An antibody at this site had to accommodate two kinds of chemistry at once: an exposed patch of aromatic and aliphatic side chains, and the many carboxylates around it, which are costly to bury without polar partners. The target was a DUF596 domain-containing protein from Limnobaculum. All structures and outcomes described here were computed predictions, and none was measured.

Target sequence: MDQFSYDENRRIFFEVLERLIKENRLKLHKKGELFSNSLDEQLTNFHREFPKTKDEMQDGLWFYFDECPAEPVWVLEDGSLEWA

Starting antibody Fv: VH: DVQLQESGPSLVKPSQTLSLTCSVTGDSVTSRSWSWIRKFPGNRLEYMGYVLSRGTTKYNPSLKSRISITRDTSKNQYYLDLNSVTTEDTATYYCANTAGSYWGQGTLVTVSA VL: DIVLTQSPATLSVTPGNSVSLSCRASQSVYGRLHWYQQKSHESPRLLIKAASILNSGIPSRFSGSGSGTDFTLSINSVETEDFGMYFCQQFYNIPWTFGGGTKLEIK

This is the structural model for those sequences.
């Protein structure tokens, strides 16, 4: 995947992420602790830390490193959270 | 097509510093996270630590006072330094990317007087 | 430290049969567990990423399942090249740790 395709996938990732959070389908947390700051602040921080290149993603492992600031959790129909 | 190769001494005396080099080809040493792992006699694997693509290091706490992982971007290499070794540091040492998909061949280091 | 306990320690199997290898964590690692194969005099080979994702180039007879504390590596129709050591490794908390391994050998 070239850099242009990676940049497009990153843009789409954040677009979908923002939509799901606004629809109350998803929340962000880090190791079980939900964030209390605004959605805009959460997404701005996540975007700032998000890898600029495909190689920095470490075949997806980057999402599990301490430098990844946020993890998703699904919001179920009854409002409870589906922890992985 | 990333390739890793360990190099360094095969014999180190107790109390010395064990210094190993991992040479990386097919990728930049700053584009990924890179790790050192060792395998003791008896098939026990130990994750020693890693350096993240942005330069932050993470070390196994049991080694924290003795271990250093560094990089040299001009040579496209990263390094393991393990200070004050004892015979208990005898192991096969592997370099790998932190995702675990690329490994060097491993190098046996014996610590003996 | 998170302890990973693999069982059985040794598993003898006739080629063509299916097997399951167990890895139990001392606390939840969620889905942050890899499976590696290591044959004599070789480097570890990543089989399964993050509990259930088959690594590129690994035969589809390998699969992984589980989350939390209980993980399983399954090999459908074991082939002769599958004999060797199998290790689980958690990447949830520092230090990242390996299990003690399961030796898969010909019956």
């Amino acid at each position: 995947m070239d850099q242009f395709s990676y940049d497009e996938n990153r843009r789409i990732f954040f677009e979908v992420l923002e939509r799901l959070i606004k629809e109350n389908r998803l929340k962000l947390h880090k190791k079980g602790e939900l964030f209390s700051n605004s959605l805009d602040e959460q997404l701005t921080n996540f975007h700032r830390e998000f890898p600029k290149t495909k190689d920095e993603m470490q075949d997806g492992l980057w999402f599990y490193f301490d430098e990844c600031p946020a993890e998703p959790v699904w919001v179920l129909e009854d409002g409870s959270l589906e922890w992985a | 097509d990333v390739q890793l190769q360990e190099s360094g001494p095969s014999l180190v005396k107790p109390s010395q510093t064990l210094s190993l080099t991992c040479s990386v080809t097919g990728d930049s040493v700053t584009s990924r996270s890179w790790s050192w792992i060792r395998k003791f006699p008896g098939n026990r694997l130990e994750y020693m630590g890693y350096v993240l693509s942005r330069g932050t290091t993470k070390y196994n706490p049991s080694l924290k006072s003795r271990i250093s992982i560094t990089r040299d971007t001009s040579k496209n290499q990263y390094y393991l330094d393990l200070n004050s070794v004892t015979t208990e540091d005898t192991a096969t040492y592997y370099c790998a990317n932190t995702a675990g998909s690329y490994w060097g061949q491993g190098t046996l280091v014996t610590v003996s007087a | 430290d998170i302890v990973l306990t693999q069982s059985p320690a040794t598993l003898s199997v006739t080629p063509g049969n299916s097997v399951s290898l167990s890895c139990r964590a001392s606390q939840s690692v969620y889905g942050r567990l890899h499976w590696y194969q290591q044959k004599s005099h070789e480097s570890p080979r990543l089989l399964i990423k993050a509990a259930s994702i088959l690594n590129s180039g690994i035969p589809s007879r390998f699969s992984g399942s589980g989350s939390g504390t209980d993980f399983t590596l399954s090999i459908n129709s074991v082939e002769t090249e599958d004999f060797g050591m199998y290790f689980c490794q958690q990447f949830y908390n520092i230090p990242w740790t390996f299990g003690g391994g399961t030796k898969l050998e010909i019956k």

HC and LC mark the antibody's heavy- and light-chain residues, numbered sequentially along each chain shown. Residues without a chain label belong to the target.

The first mutant paired LC A50F with LC N93D and left computed binding about the same. In CDR-L2, the alanine had only grazed Tyr64, whereas phenylalanine lay against Gly60, Leu61 and Tyr64. In CDR-L3, the hydrogen bonds to Lys31 from LC Asn93 and the LC Tyr92 backbone disappeared. Gain and loss may have cancelled, and neither substitution was kept.

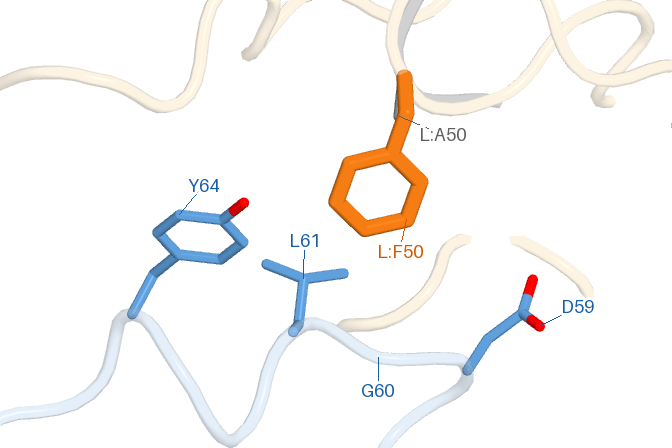
LC A50F near Gly60, Leu61 and Tyr64, with the earlier binder laid onto the new pose, the old side chain gray, the new one orange and target residues blue. These views use one predicted model apiece and draw its polar contacts as dashes; the text counts only contacts that most of the models share.

LC F91Y, in CDR-L3, made no appreciable difference to predicted binding. Either ring rested on Leu61 and Tyr64, so the added hydroxyl seemed to be tolerated without contributing much.

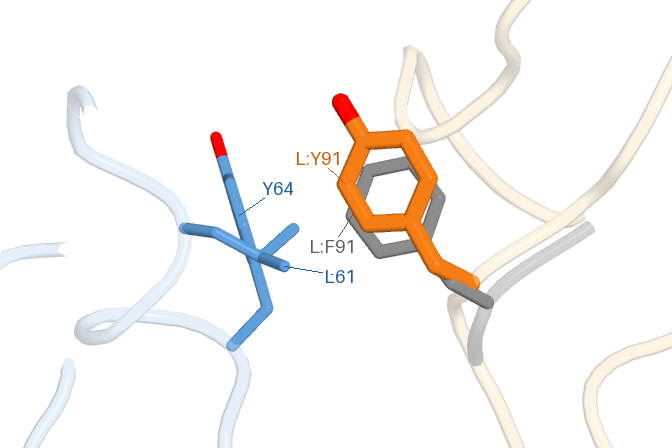
LC F91Y beside target Leu61 and Tyr64.

With HC S101T, computed binding again held level. This CDR-H3 serine had scarcely reached Asp59, and the mutant's pose was too uncertain to show what threonine did there.

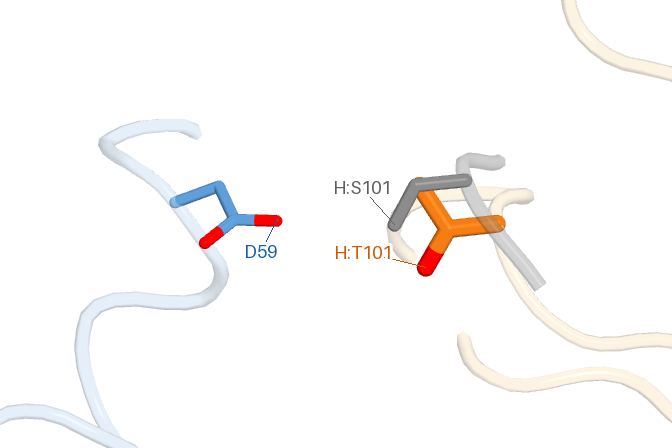
HC S101T with target Asp59.

HC R32Q was also predicted to leave binding essentially unchanged. The CDR-H1 arginine's salt bridge to Asp55 gave way to glutamine packing against Gln58. Elsewhere, HC Lys58 lost its salt bridge to Asp66 while the HC Ala99 backbone gained a hydrogen bond to Gln58, suggesting a roughly even trade.

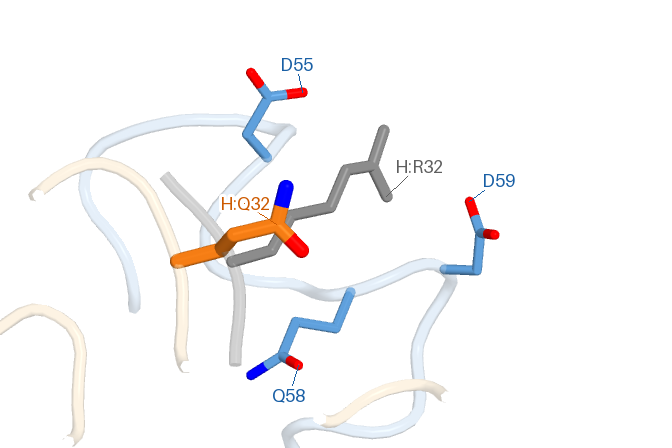
HC R32Q among target Asp55, Gln58 and Asp59.

Computed binding went down with LC R32L. This CDR-L1 arginine had served both chemistries of the site, lying against Tyr64, hydrogen bonding to its backbone and pairing with Glu71. Leucine can make neither polar interaction, a likely reason for the loss, although the mutant could not be placed reliably.

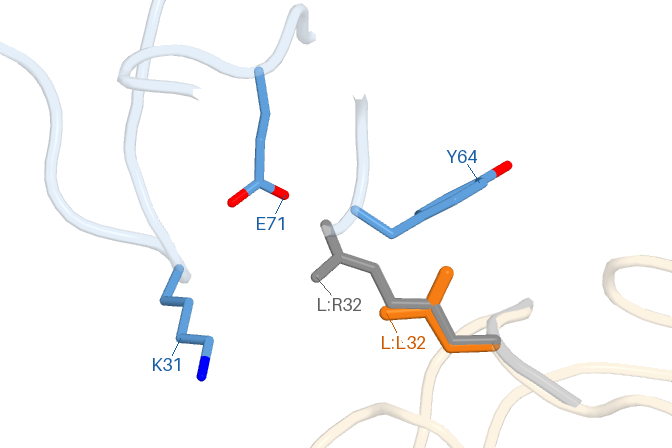
LC R32L laid onto the earlier design's pose, with target Lys31, Tyr64 and Glu71.

HC R54T was predicted to weaken binding. From CDR-H2, arginine had engaged both the carboxylate and the backbone of Glu49. No dependable pose emerged for the mutant, but a short, neutral threonine presumably lacked the reach and charge to do the same.

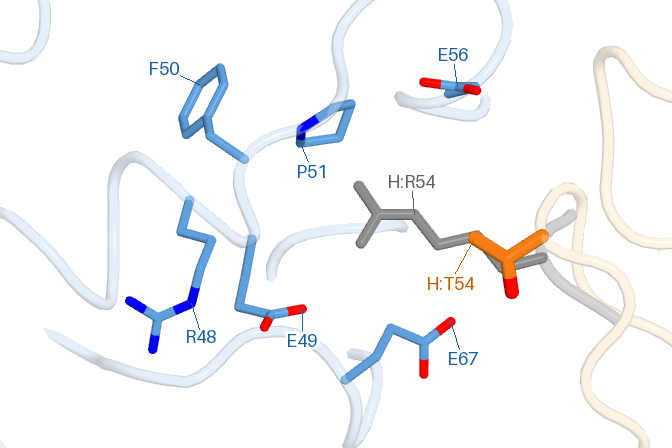
HC R54T near target Arg48, Glu49, Phe50 and Glu56.

LC Y30V had little effect on computed binding. The CDR-L1 tyrosine had rested against Ala84, which valine only brushed, so this contact appeared dispensable. The starting antibody remained the best design so far.

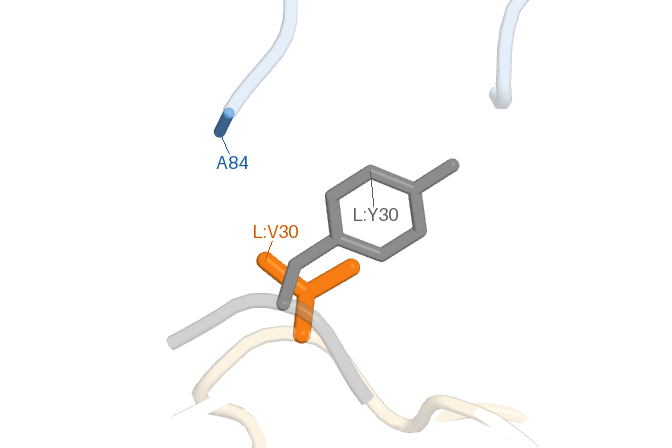
LC Y30V next to target Ala84.

HC L52K was predicted to strengthen binding and became the best design so far. Like leucine, the CDR-H2 lysine packed against Glu67. It formed no salt bridge, but a polar tip may have suited the acidic surroundings better. Changes elsewhere could also have mattered: HC Arg32 paired with Asp59, HC Ser53 hydrogen bonded to Glu56 and LC Lys49 met Leu61, although HC Lys58 parted from Asp66.

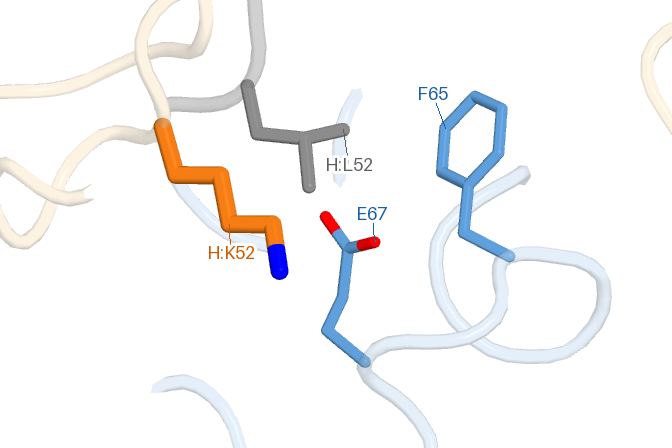
HC L52K with target Phe65 and Glu67.

On that new background, LC K49F sent computed binding sharply down. The framework lysine had touched Leu61 and donated a hydrogen bond to the Asp59 backbone. Phenylalanine covered Gly60, Leu61 and Tyr64, but the pose shifted, and HC Ser31 and HC Ser53 lost their hydrogen bonds to Glu56. The extra hydrophobic contact apparently could not repay that disruption.

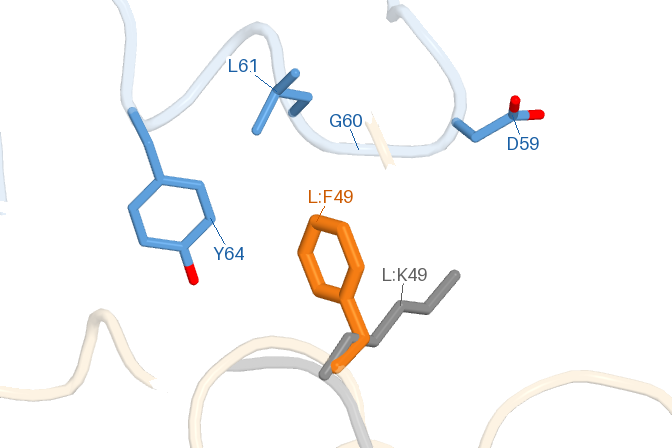
LC K49F near target Asp59, Gly60, Leu61 and Tyr64, with the earlier binder laid onto the new pose.

Together, HC S33T and HC S101G weakened predicted binding. Threonine in CDR-H1 stayed at the margin of Gln58 and Glu67, as serine had. Glycine removed the hydrogen bond that HC Ser101 made to Asp59 in this background, and the salt bridge to Asp59 passed from HC Arg32 to LC Lys49. That rearrangement was a plausible cause, but neither substitution was tested alone.

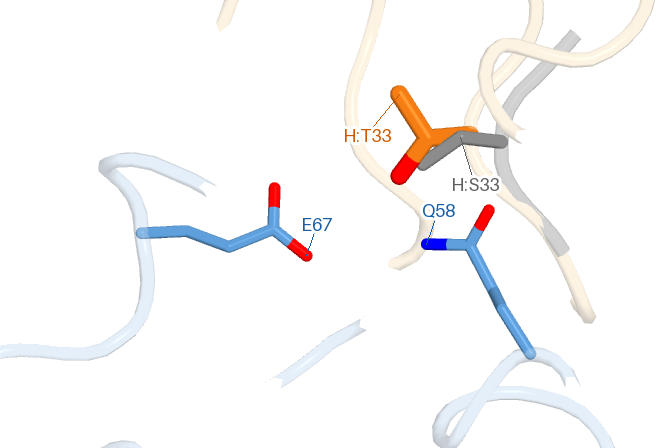
HC S33T beside target Gln58 and Glu67.

LC Y92K produced a large fall in computed binding. The CDR-L3 tyrosine had lain against Lys31, so the substitution removed a broad packing surface and may have brought two positive charges together. The mutant's placement was too doubtful to confirm this.

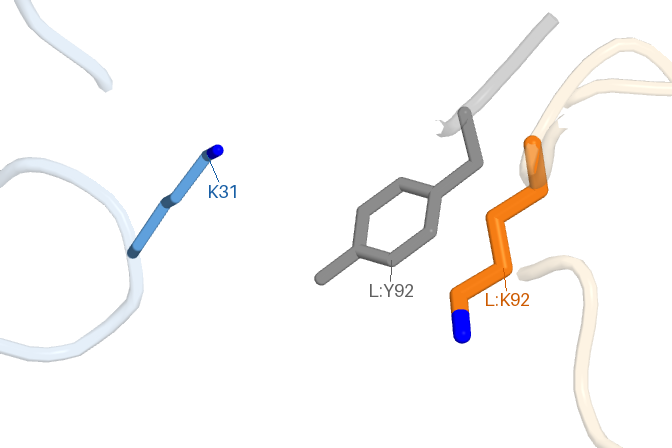
LC Y92K with target Lys31.

LC Y92H, at the same position, was also predicted to weaken binding. Histidine made only glancing contact with Lys31 and Asp66, and HC Arg32 lost its salt bridge to Asp59. Both replacements were consistent with Lys31 favoring a large, uncharged ring as its neighbor.

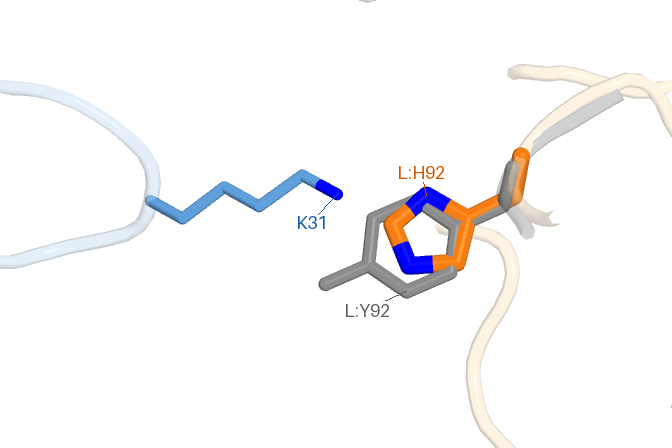
LC Y92H with target Lys31.

Computed binding dropped with HC T98F. In CDR-H3, phenylalanine preserved threonine's contact with Phe65 and added packing against Gln58, but Asp59 lost its links to HC Arg32 and HC Ser101. The rigid, bulky ring may have unsettled these polar interactions.

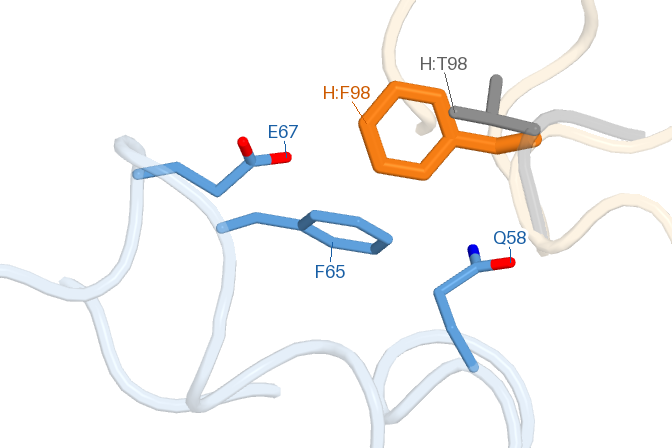
HC T98F among target Gln58, Phe65 and Glu67.

The combination of HC D27E and HC S101D lowered predicted binding. The CDR-H1 glutamate remained close to Asp55, preserving an existing like-charge encounter, while the new aspartate replaced a hydrogen bond to Asp59 with another such encounter. HC Arg32 also let go of Asp59. Repulsion was a reasonable explanation, though the two effects could not be separated.

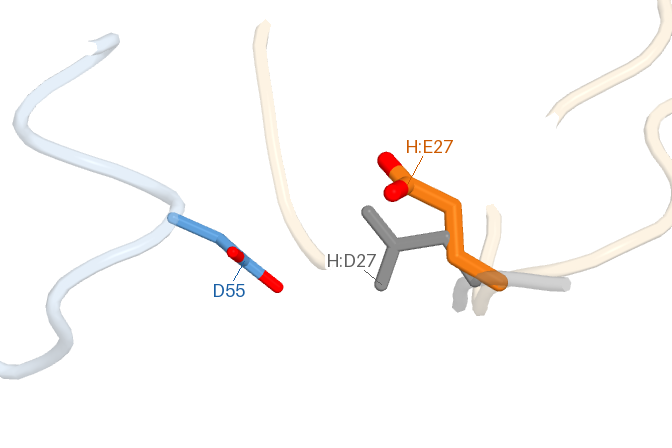
HC D27E next to target Asp55.

HC K52Y was predicted to strengthen binding greatly, and tyrosine replaced lysine in the best design so far. It kept the contact with Glu67 and also reached Trp62, both packing against it and hydrogen bonding to it. Nearby, HC Tyr50 gained packing and a hydrogen bond with Glu67. A ring with a polar tip seemed to fit this mixed surface better than either leucine or lysine.

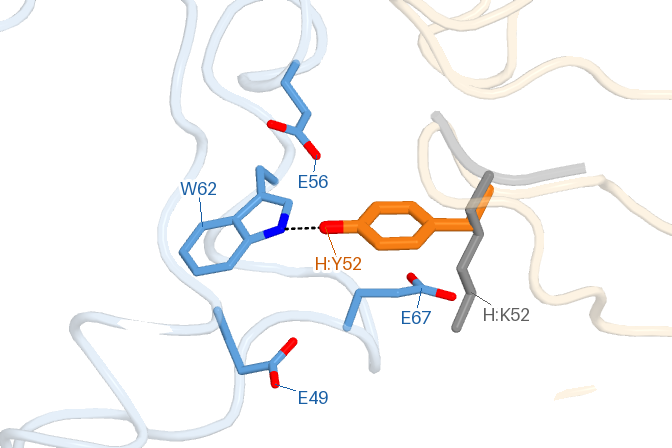
HC K52Y with target Glu49, Glu56, Trp62 and Glu67.

With HC Y50T, computed binding went steeply down. The substitution removed the CDR-H2 ring and hydroxyl that had just engaged Glu67. Threonine also carries a hydroxyl, but probably on too short a side chain; the model gave no trustworthy pose in which to check.

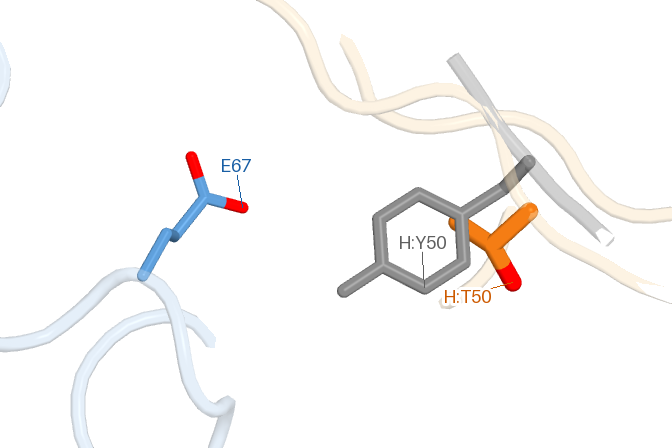
HC Y50T beside target Glu67.

HC T98Q combined with LC F91Y raised computed binding, and both were carried into the best design so far. Glutamine retained the contact with Phe65 and hydrogen bonded to Gln58 and Glu67, which phenylalanine's side chain could not do. The light-chain tyrosine lay on Tyr64 and Phe65, as its predecessor had. The HC Ala99 backbone took over from that of HC Ser33 in bonding to Gln58, while HC Ser31 lost its bond to Glu56 and HC Arg32 its bridge to Asp59. The earlier neutral result for LC F91Y pointed toward glutamine, but it came from a different background, so the gain belonged to the pair.

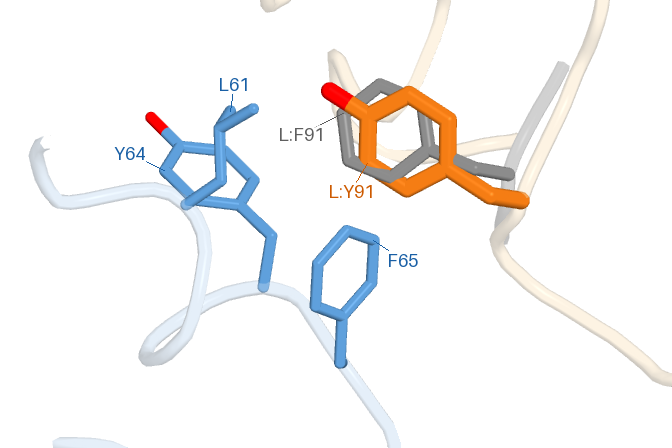
LC F91Y with target Leu61, Tyr64 and Phe65.

HC R54N was predicted to weaken binding severely. Despite lying near the target's Lys52, the arginine by then formed salt bridges with Glu49 and Glu56 and hydrogen bonds to the backbones of Arg48, Glu49 and Phe50. Asparagine held no lasting contact. As with threonine, the loss of length and positive charge was the likely cause.

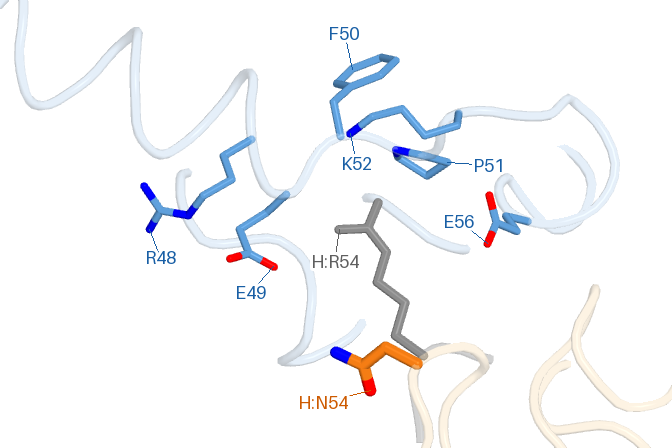
HC R54N near target Arg48, Glu49, Phe50, Lys52 and Glu56.

The best design overall differed from the start by HC L52Y, HC T98Q and LC F91Y. Its predicted binding was far stronger, and its interface was modelled with confidence.

Final antibody Fv: VH: DVQLQESGPSLVKPSQTLSLTCSVTGDSVTSRSWSWIRKFPGNRLEYMGYVYSRGTTKYNPSLKSRISITRDTSKNQYYLDLNSVTTEDTATYYCANQAGSYWGQGTLVTVSA VL: DIVLTQSPATLSVTPGNSVSLSCRASQSVYGRLHWYQQKSHESPRLLIKAASILNSGIPSRFSGSGSGTDFTLSINSVETEDFGMYFCQQYYNIPWTFGGGTKLEIK

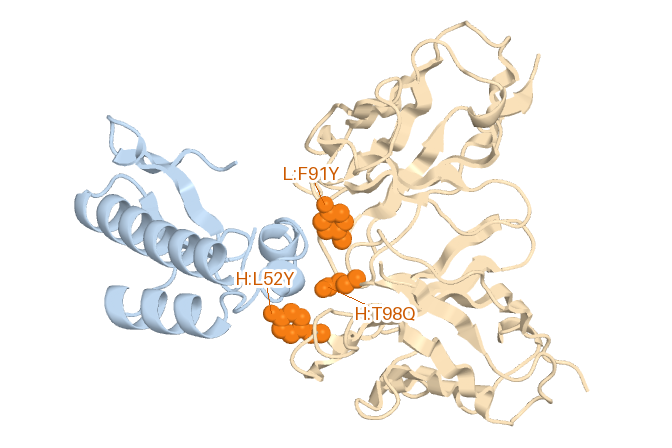
The final complex, with the target pale blue, the binder pale orange and the side chains that differ from the start as orange spheres.

Overall, the predictions favored side chains that could both pack and make polar bonds. CDR-H2 carried much of the interface, with HC Tyr50 on Glu67, HC Tyr52 on Trp62, Glu56 and Glu67, and the long, cationic HC Arg54 on Glu49 and Glu56. The light chain did best with LC Arg32 at Tyr64 and Glu71, LC Lys49 at Asp59 and Leu61, and the large ring of LC Tyr92 against Lys31. Around Phe65, the flexible amide of HC Gln98 was favored in combination with LC Tyr91. LC Tyr30 and HC Arg32 each tolerated the one replacement tried.

The predictions argued against shortening HC Tyr50, HC Arg54 or LC Arg32, and against phenylalanine at LC 49 or HC 98, even though it added packing. More tentatively, they discouraged placing a carboxylate beside Asp59 or a positive charge beside Lys31.